Target, an intradiol ring-cleavage dioxygenase domain-containing protein from bacteria (possibly one domain of a longer chain): MRHWASVALLTLALGLVACVQSESKSQTRSNEPVVGGGEAMEAAFAGMPRSLASRARIAPEGEPGMRLRLSGIVKNQDGSPAPGIIVYAYHTDRNGQYPRAETRHGRLRGWAKTDANGRYEFETIRPGAYPGGADPEHIHMHVIEPGRCTYWISDVRFADDPLLKRARPEPEPKRGGSGLATPTKEGDVWMVRRDIILGLNVPGWRAP
Starting binder, a 69-residue minibinder: MRILMIIGGLFKVEVDPDDKDKAWQLRHQVKDKMVQYYANQPPDSEEIYKEMRKAFKENDRIFDELFGN

Enzymes of this family open the aromatic rings of catechol-type compounds. The site considered here is built mostly from target loops. One runs from G96 to G106 and carries Y98, P99, R100 and R104. Beside it lie G37 to E42, which include the acids E39 and E42, and further pieces around Y130, D135, H140, W152, D155 and P203. The surface therefore mixes aromatic rings, positive arginines and negative acids.

Every structure here, and every effect on binding, is computed; nothing has been measured in an experiment. Each round is compared with the baseline, the best design so far.

## Round 1: W24, D32 and A39

Problem: Three replacements fall on the binder's first helix: W24->M, D32->W and A39->F. State whether the set is predicted to be favourable or unfavourable for binding.

Solution: Unfavourable, by a plain margin in the prediction, so the starting design stays the baseline. Neither version has a pose the model trusts, so there are no contacts to explain the result. The set trades one aromatic residue away and brings two in, and no single replacement can be blamed.

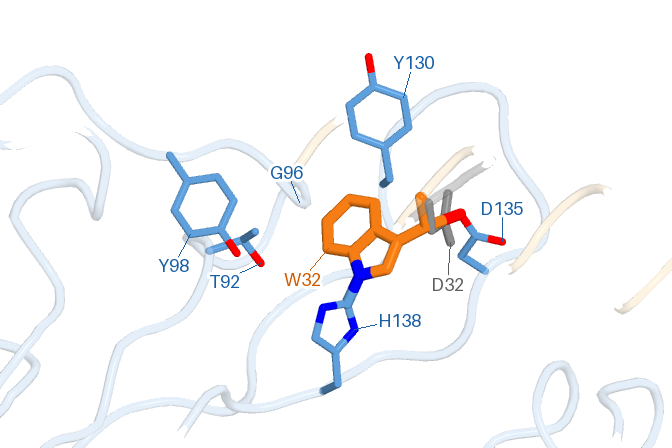
D32->W with the old binder laid onto the new pose, near the target's Y98, Y130, D135 and H138; old side chain gray, new one orange, target residues blue. These views use one predicted model apiece and draw its polar contacts as dashes; some don't hold up in repeat predictions, and the text doesn't count them.

## Round 2: D32, R53 and D64

Problem: D32->E on the first helix joins R53->K and D64->L on the second. Would this set be expected to hurt how the binder sticks to the target?

Solution: Yes, it's predicted to hurt, plainly, and the baseline is unchanged. Two of the replacements keep their charge, while D64->L removes a negative one. Again there is no reliable pose on either side, so the cause stays open.

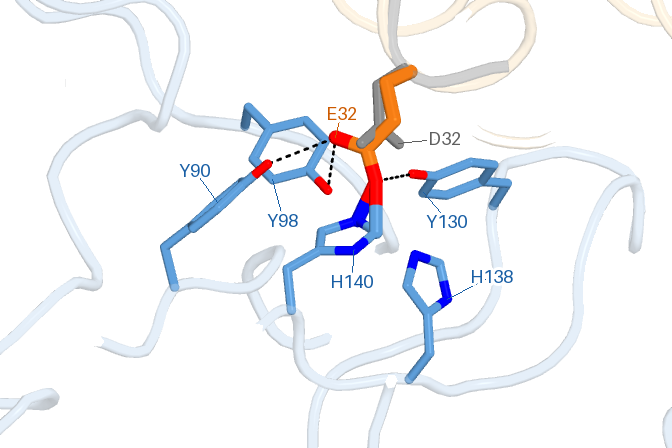
D32->E with the old binder laid onto the new pose, near the target's Y90, Y98, Y130, H138 and H140.

## Round 3: R27

Problem: R27->M, alone, swaps a positive side chain on the first helix for an uncharged, greasy one. Is it predicted to let the binder engage the target more strongly?

Solution: Yes, plainly more strongly, and M27 joins the baseline. The model now settles on a trusted pose, yet M27 itself has no lasting contact with the target. The contacts therefore don't explain the gain; they suggest only that a positive charge isn't needed here.

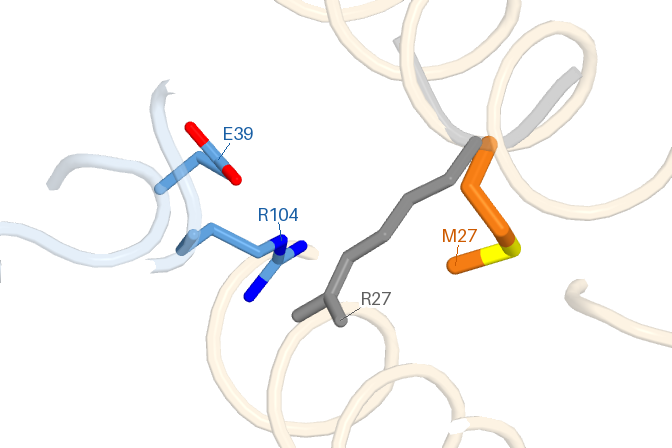
R27->M, with the target's E39 and R104.

## Round 4: K20, H28 and N69

Problem: K20->P and H28->V sit on the first helix, and N69->S is at the chain's end. State whether the set is predicted to be favourable or unfavourable.

Solution: Unfavourable, with a large predicted loss; the baseline stands. In the baseline, H28 lies against the target's Y98, and its side chain hydrogen-bonds to the backbone of R104. K20 only grazes R100, and N69 touches nothing steadily. The new version has no trusted pose. Proline tends to disrupt helices, which may contribute, but the three replacements can't be separated.

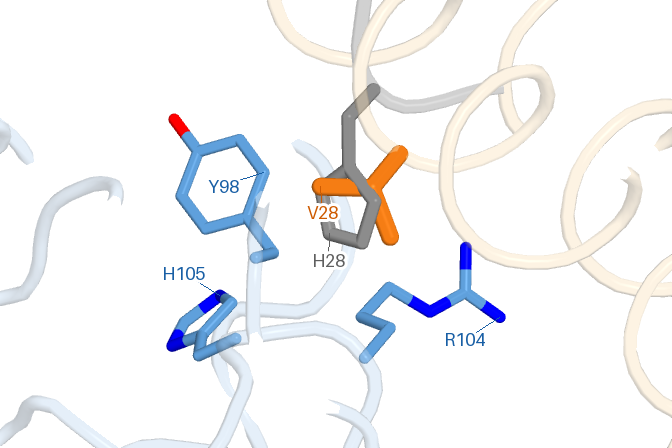
H28->V, with the target's Y98, R104 and H105.

## Round 5: I6, H28 and F63

Problem: I6->T is on the first strand, H28->Q on the first helix and F63->E on the second. Would this set be predicted to hurt binding?

Solution: Yes, and by a large margin, so nothing is carried forward. H28 has the contacts with Y98 and R104 described above, F63 rests on the target's R104, and I6 has no steady contact. The new side chains at 28 and 63 lack aromatic rings, which may be the cost. No trusted pose is left to show it.

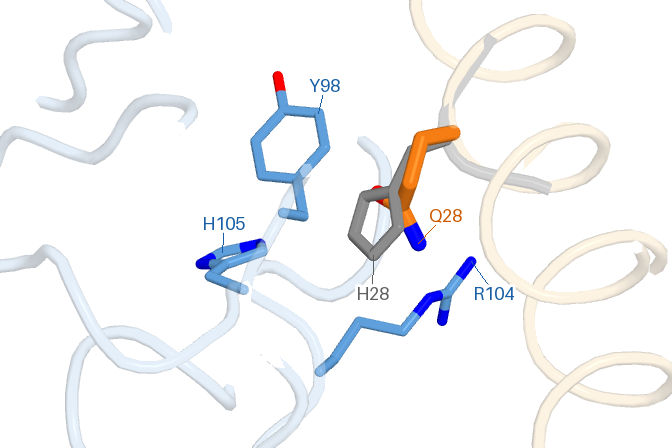
H28->Q laid onto the earlier design's pose, with the target's Y98, R104 and H105.

## Round 6: W24

Problem: W24->S, alone, puts a small polar side chain in place of a large aromatic one on the first helix. Will the binder be predicted to engage the target more strongly?

Solution: No, far less strongly; W24 stays in the baseline. W24 covers the target's Y98, R100 and R104, and its side chain hydrogen-bonds to the backbone of Y98. Serine is probably too small to cover that surface, and the trusted pose disappears. As a single replacement, this ties the predicted loss to position 24.

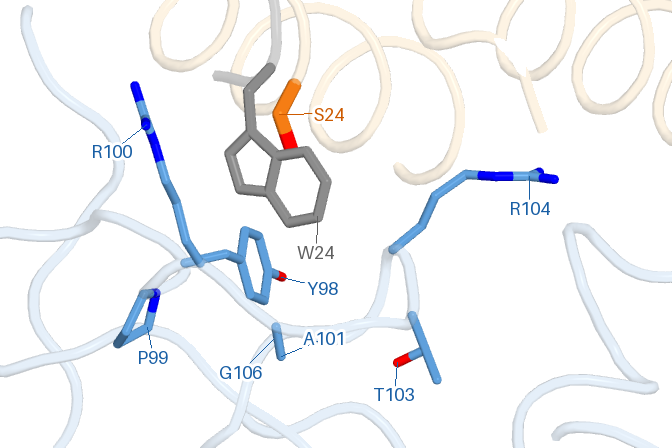
W24->S, with the target's Y98, P99, R100, R104 and G106.

## Round 7: Q25

Problem: Q25->S, alone, shortens a polar side chain on the first helix. State whether it is predicted to be favourable or unfavourable.

Solution: Unfavourable, plainly though not drastically, and Q25 stays. Q25 rests on the target's Q97, and its side chain hydrogen-bonds to the backbone of Y98. Serine is also polar but shorter, so it may not reach as well from this pose. The variant has no trusted pose to confirm that.

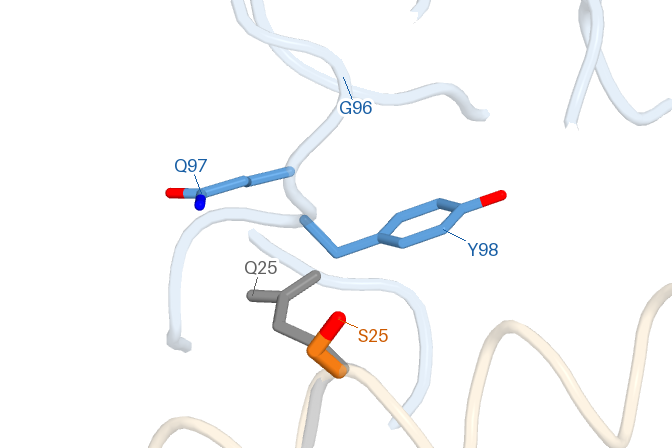
Q25->S laid onto the earlier design's pose, with the target's G96, Q97 and Y98.

## Round 8: H28, Q29 and Y49

Problem: H28->Y and Q29->R are neighbours on the first helix, and Y49->M is on the second. Would the set be expected to hurt how the binder holds the target?

Solution: Yes, the predicted harm is large, and the baseline is kept. H28 has its contacts with Y98 and R104, and Q29 only brushes D135. Y49 rests on the target's G36 and P203 and hydrogen-bonds to the G36 backbone. Tyrosine is bulkier than histidine and may not fit at 28, but with no trusted pose the blame can't be divided.

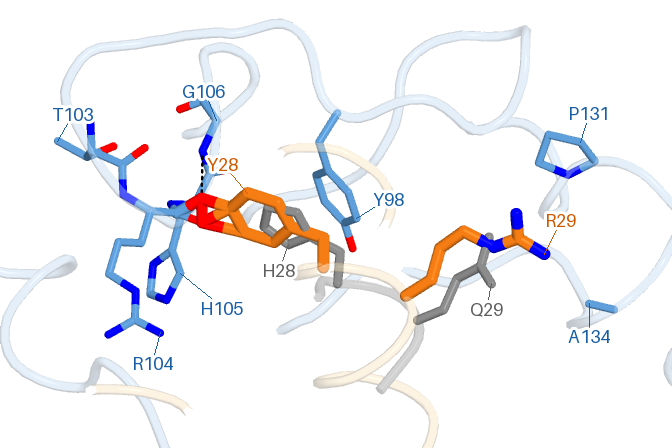
H28->Y and Q29->R, with the target's Y98, R104, H105, G106 and P131.

## Round 9: H28

Problem: H28->V is now tried by itself. Is it predicted to let the binder engage the target more strongly?

Solution: No, far less strongly, so H28 remains. Valine could still offer Y98 a greasy surface, but its side chain cannot hydrogen-bond to the backbone of R104 as histidine's does. That may be what this baseline loses, though the variant has no trusted pose.

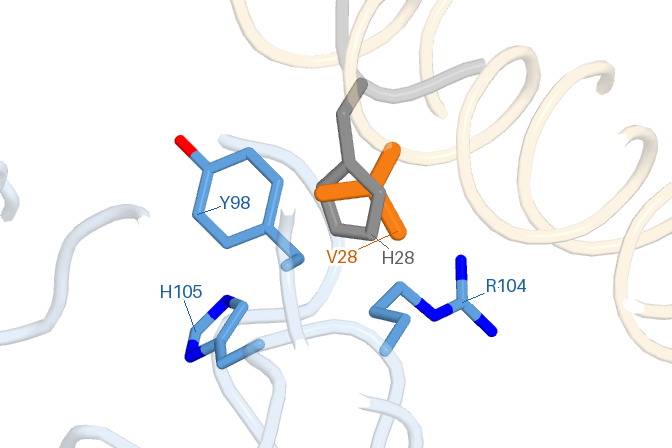
H28->V, tried alone, with the target's Y98, R104 and H105.

## Round 10: K20, Y49 and D60

Problem: K20->M is on the first helix, with Y49->W and D60->T on the second. State whether the set is predicted to be favourable or unfavourable.

Solution: Unfavourable, with a large predicted loss and no change to the baseline. D60 forms a salt bridge with the target's R104 and hydrogen-bonds to the backbone of A40, although the acids E39 and E42 are close by. Threonine has no charge to pair with R104, a likely cost. K20 and Y49 change too, so D60 can't take all the blame.

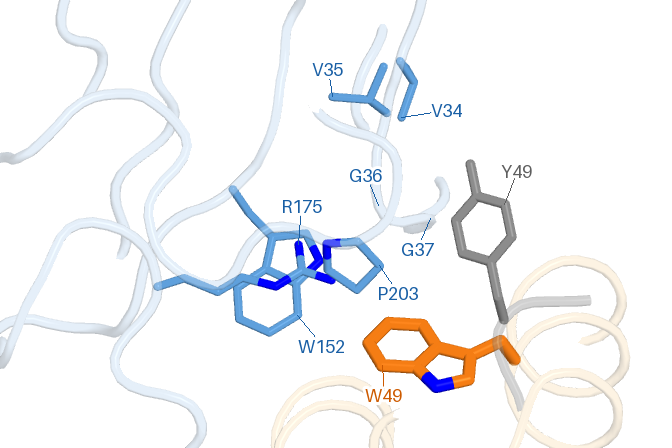
Y49->W, with the target's G36, G37, W152, R175 and P203.

## Round 11: N59, L66 and G68

Problem: N59->F, L66->M and G68->F all fall on the second helix. Would they be predicted to hurt binding?

Solution: No, they should help, and by a large margin; all three join the baseline. N59's hydrogen bond to the target's R104 is gone, and F59 only skims that residue. M66, like L66, has no steady contact. F68 now covers E102, T103 and R104, where glycine had no side chain to offer, so added aromatic surface may be part of the gain. Elsewhere, D64 gains a salt bridge with R104 and N40 a hydrogen bond to E170, while Y49 leaves G36 and P203. The three replacements remain untested singly.

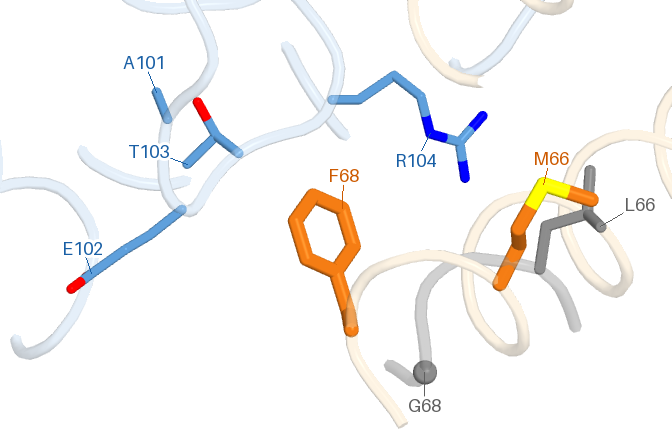
L66->M and G68->F, with the target's A101, E102, T103 and R104.

## Round 12: K20, Q25 and F63

Problem: K20->Q and Q25->A are on the first helix, F63->Y on the second. Is the set predicted to strengthen the binder's hold?

Solution: No, the hold is far weaker in the prediction, and the baseline stays. Some contacts look better: Q20 hydrogen-bonds to R100, and Y63 hydrogen-bonds to the backbone of A101 and T103. But A25 gives up Q97 and Y98 for P131, and alanine's side chain cannot hydrogen-bond, which may matter. The whole pose also shifts, and K31 leaves E39. Extra contacts alone don't guarantee a better prediction.

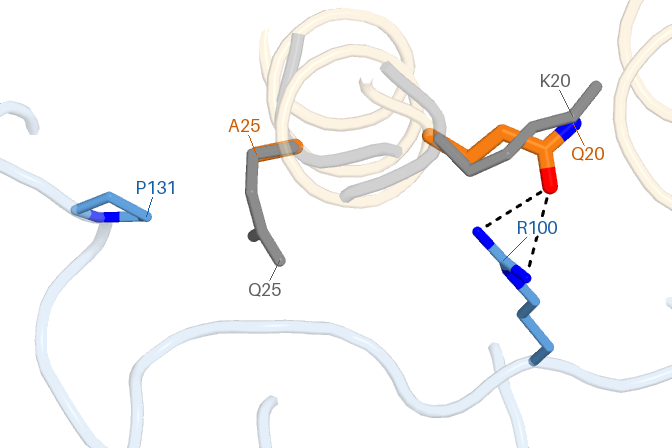
K20->Q and Q25->A with the old binder laid onto the new pose, near the target's R100 and P131.

## Round 13: D32, N40 and F63

Problem: D32->E and N40->S are on the first helix, F63->Y on the second. State whether the set is predicted to be favourable or unfavourable.

Solution: Unfavourable, again by a large predicted margin; none is kept. D32 hydrogen-bonds to the target's H140 despite the nearby negative D135. N40 hydrogen-bonds to E170 and touches P171, and F63 rests on R104. Glutamate keeps the charge of aspartate but is longer, and may fit less well. The trusted pose is lost, and the three effects can't be told apart.

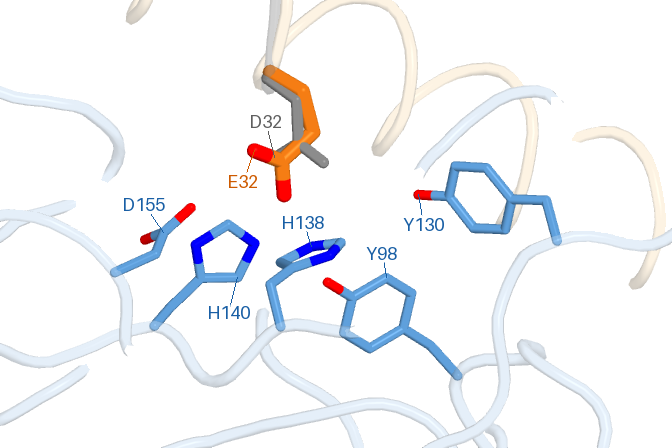
D32->E laid onto the earlier design's pose, with the target's Y98, Y130, H138, H140 and D155.

## Round 14: W24, Q25 and H28

Problem: W24->F, Q25->S and H28->V come together on the first helix. Would this set be predicted to hurt how the binder sticks?

Solution: No, it should help, plainly, and all three enter the baseline. F24 covers the target's Y98, P99, R100 and G106, S25 hydrogen-bonds to Q97 and to the backbone of Y98, and V28 still rests on Y98. The pose shifts, and K31 gains a salt bridge with E39. In exchange, W24's and H28's hydrogen bonds go, as do D32's to H140 and N40's to E170. Q25->S and H28->V each lose when tried alone on an earlier baseline, so their value seems to depend on the surrounding sequence and pose.

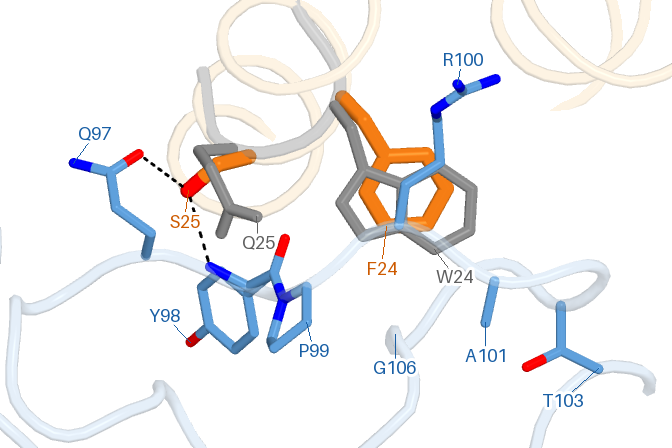
W24->F and Q25->S with the old binder laid onto the new pose, near the target's Q97, Y98, P99, R100 and G106.

## Round 15: K31

Problem: K31->D, alone, reverses a charge on the first helix. Will the binder be predicted to engage the target more strongly?

Solution: No, far less strongly, so K31 stays. K31 forms a salt bridge with the target's E39 and hydrogen-bonds to Y90. Aspartate would set a negative charge near E39's own, so repulsion probably replaces attraction. The trusted pose is lost as well.

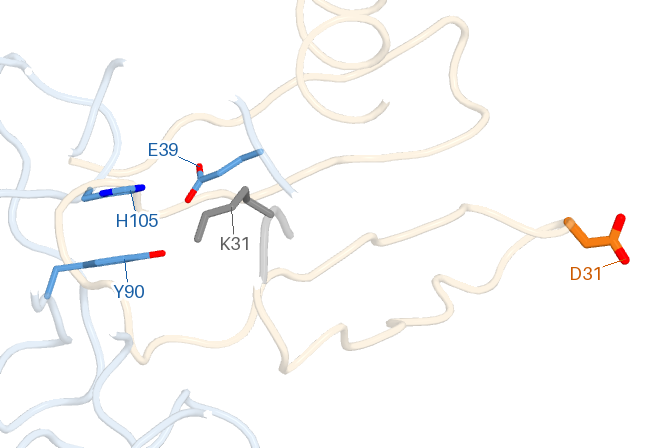
K31->D laid onto the earlier design's pose, with the target's E39, Y90 and H105.

## Round 16: Q29, M52 and K54

Problem: Q29->H is on the first helix, with M52->Q and K54->R on the second. State whether the set is predicted to be favourable or unfavourable.

Solution: Unfavourable, by a plain predicted margin; the baseline is unchanged. On contacts alone this is surprising. H29 keeps Y98 and Y130 and adds a hydrogen bond to the backbone of G96, while Q52 keeps G37 and adds one to the backbone of G38. Position 54 has no steady contact either way. The contacts don't explain the loss.

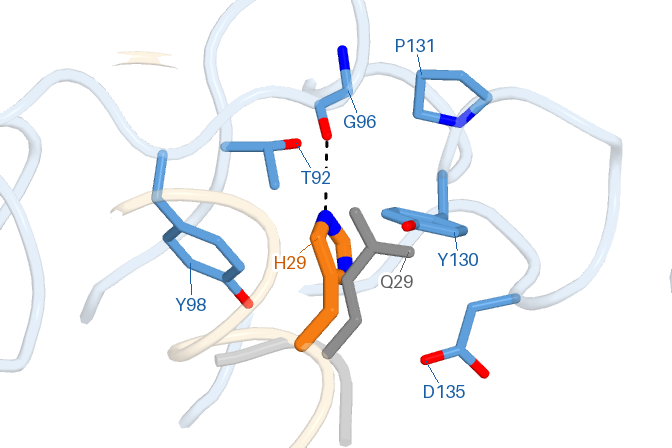
Q29->H, with the target's G96, Y98, Y130, P131 and D135.

## Round 17: N40, K54 and K57

Problem: N40->D is on the first helix, with K54->R and K57->Y on the second. Would the set be expected to hurt binding?

Solution: Yes, plainly, according to the prediction, and the baseline holds. None of the three positions touches the target steadily before or after. The pose shifts, though: K31 loses its salt bridge with E39, and M52 leaves G37. Losing that charge pair may account for some of the drop.

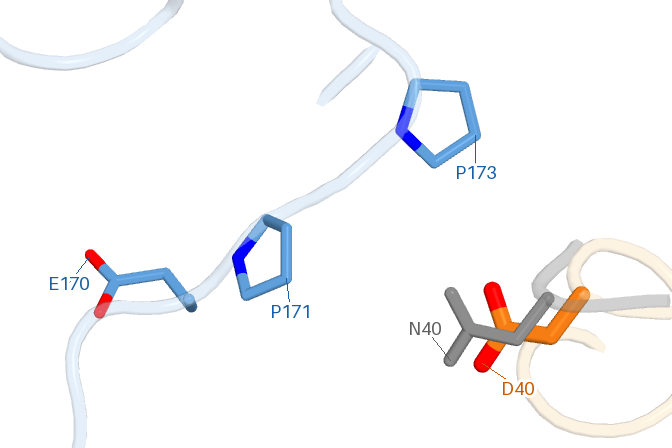
N40->D, with the target's E170, P171 and P173.

## The final design

The best design overall is the one from round 14. It carries W24->F, Q25->S, R27->M, H28->V, N59->F, L66->M and G68->F, and is predicted to be far better than the start: MRILMIIGGLFKVEVDPDDKDKAFSLMVQVKDKMVQYYANQPPDSEEIYKEMRKAFKEFDRIFDEMFFN

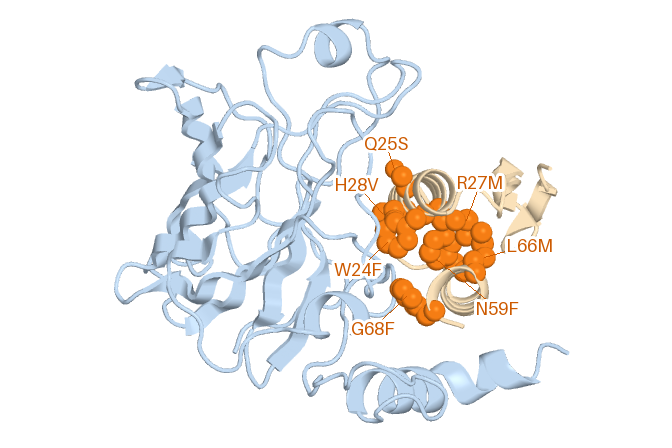
The whole final complex, target pale blue and binder pale orange, with the side chains that differ from the start as orange spheres.

## What the target wants

Problem: Which positions carry the predicted interface, what does each need, and what is best avoided?

Solution: The predictions favor an aromatic side chain at 24, facing the target's Y98, P99 and R100. Phenylalanine serves in the final design and tryptophan before it, while serine alone is a large loss. Next to it, 25 favors a small or medium polar residue that can hydrogen-bond around Q97 and Y98. At 28, valine works in the final setting, though histidine is better on the earlier baseline.

Charge should oppose charge. K31 pairs with the target's E39, and reversing it is the clearest charge mistake in the series. D60 and D64 pair with R104, and D21 with R100. Losing the acid at 60 or 64 goes with a worse prediction, though only in mixed sets. D32 is less simple: it has acids nearby but also contacts Y130 and H140, and both tryptophan and glutamate there appear only in losing sets.

On the second helix, F63 rests on R104 and F68 on E102 and T103, so aromatic surface looks useful at both, though neither is tested alone. F63->Y and F63->E occur only in losing groups.

What to avoid, then, is a small side chain at 24, a negative one at 31, and trust in contact counting, since rounds 12 and 16 gain hydrogen bonds and still fall behind. Positions 27, 54 and 57 show no steady contact, so changes there are hard to judge from the interface alone.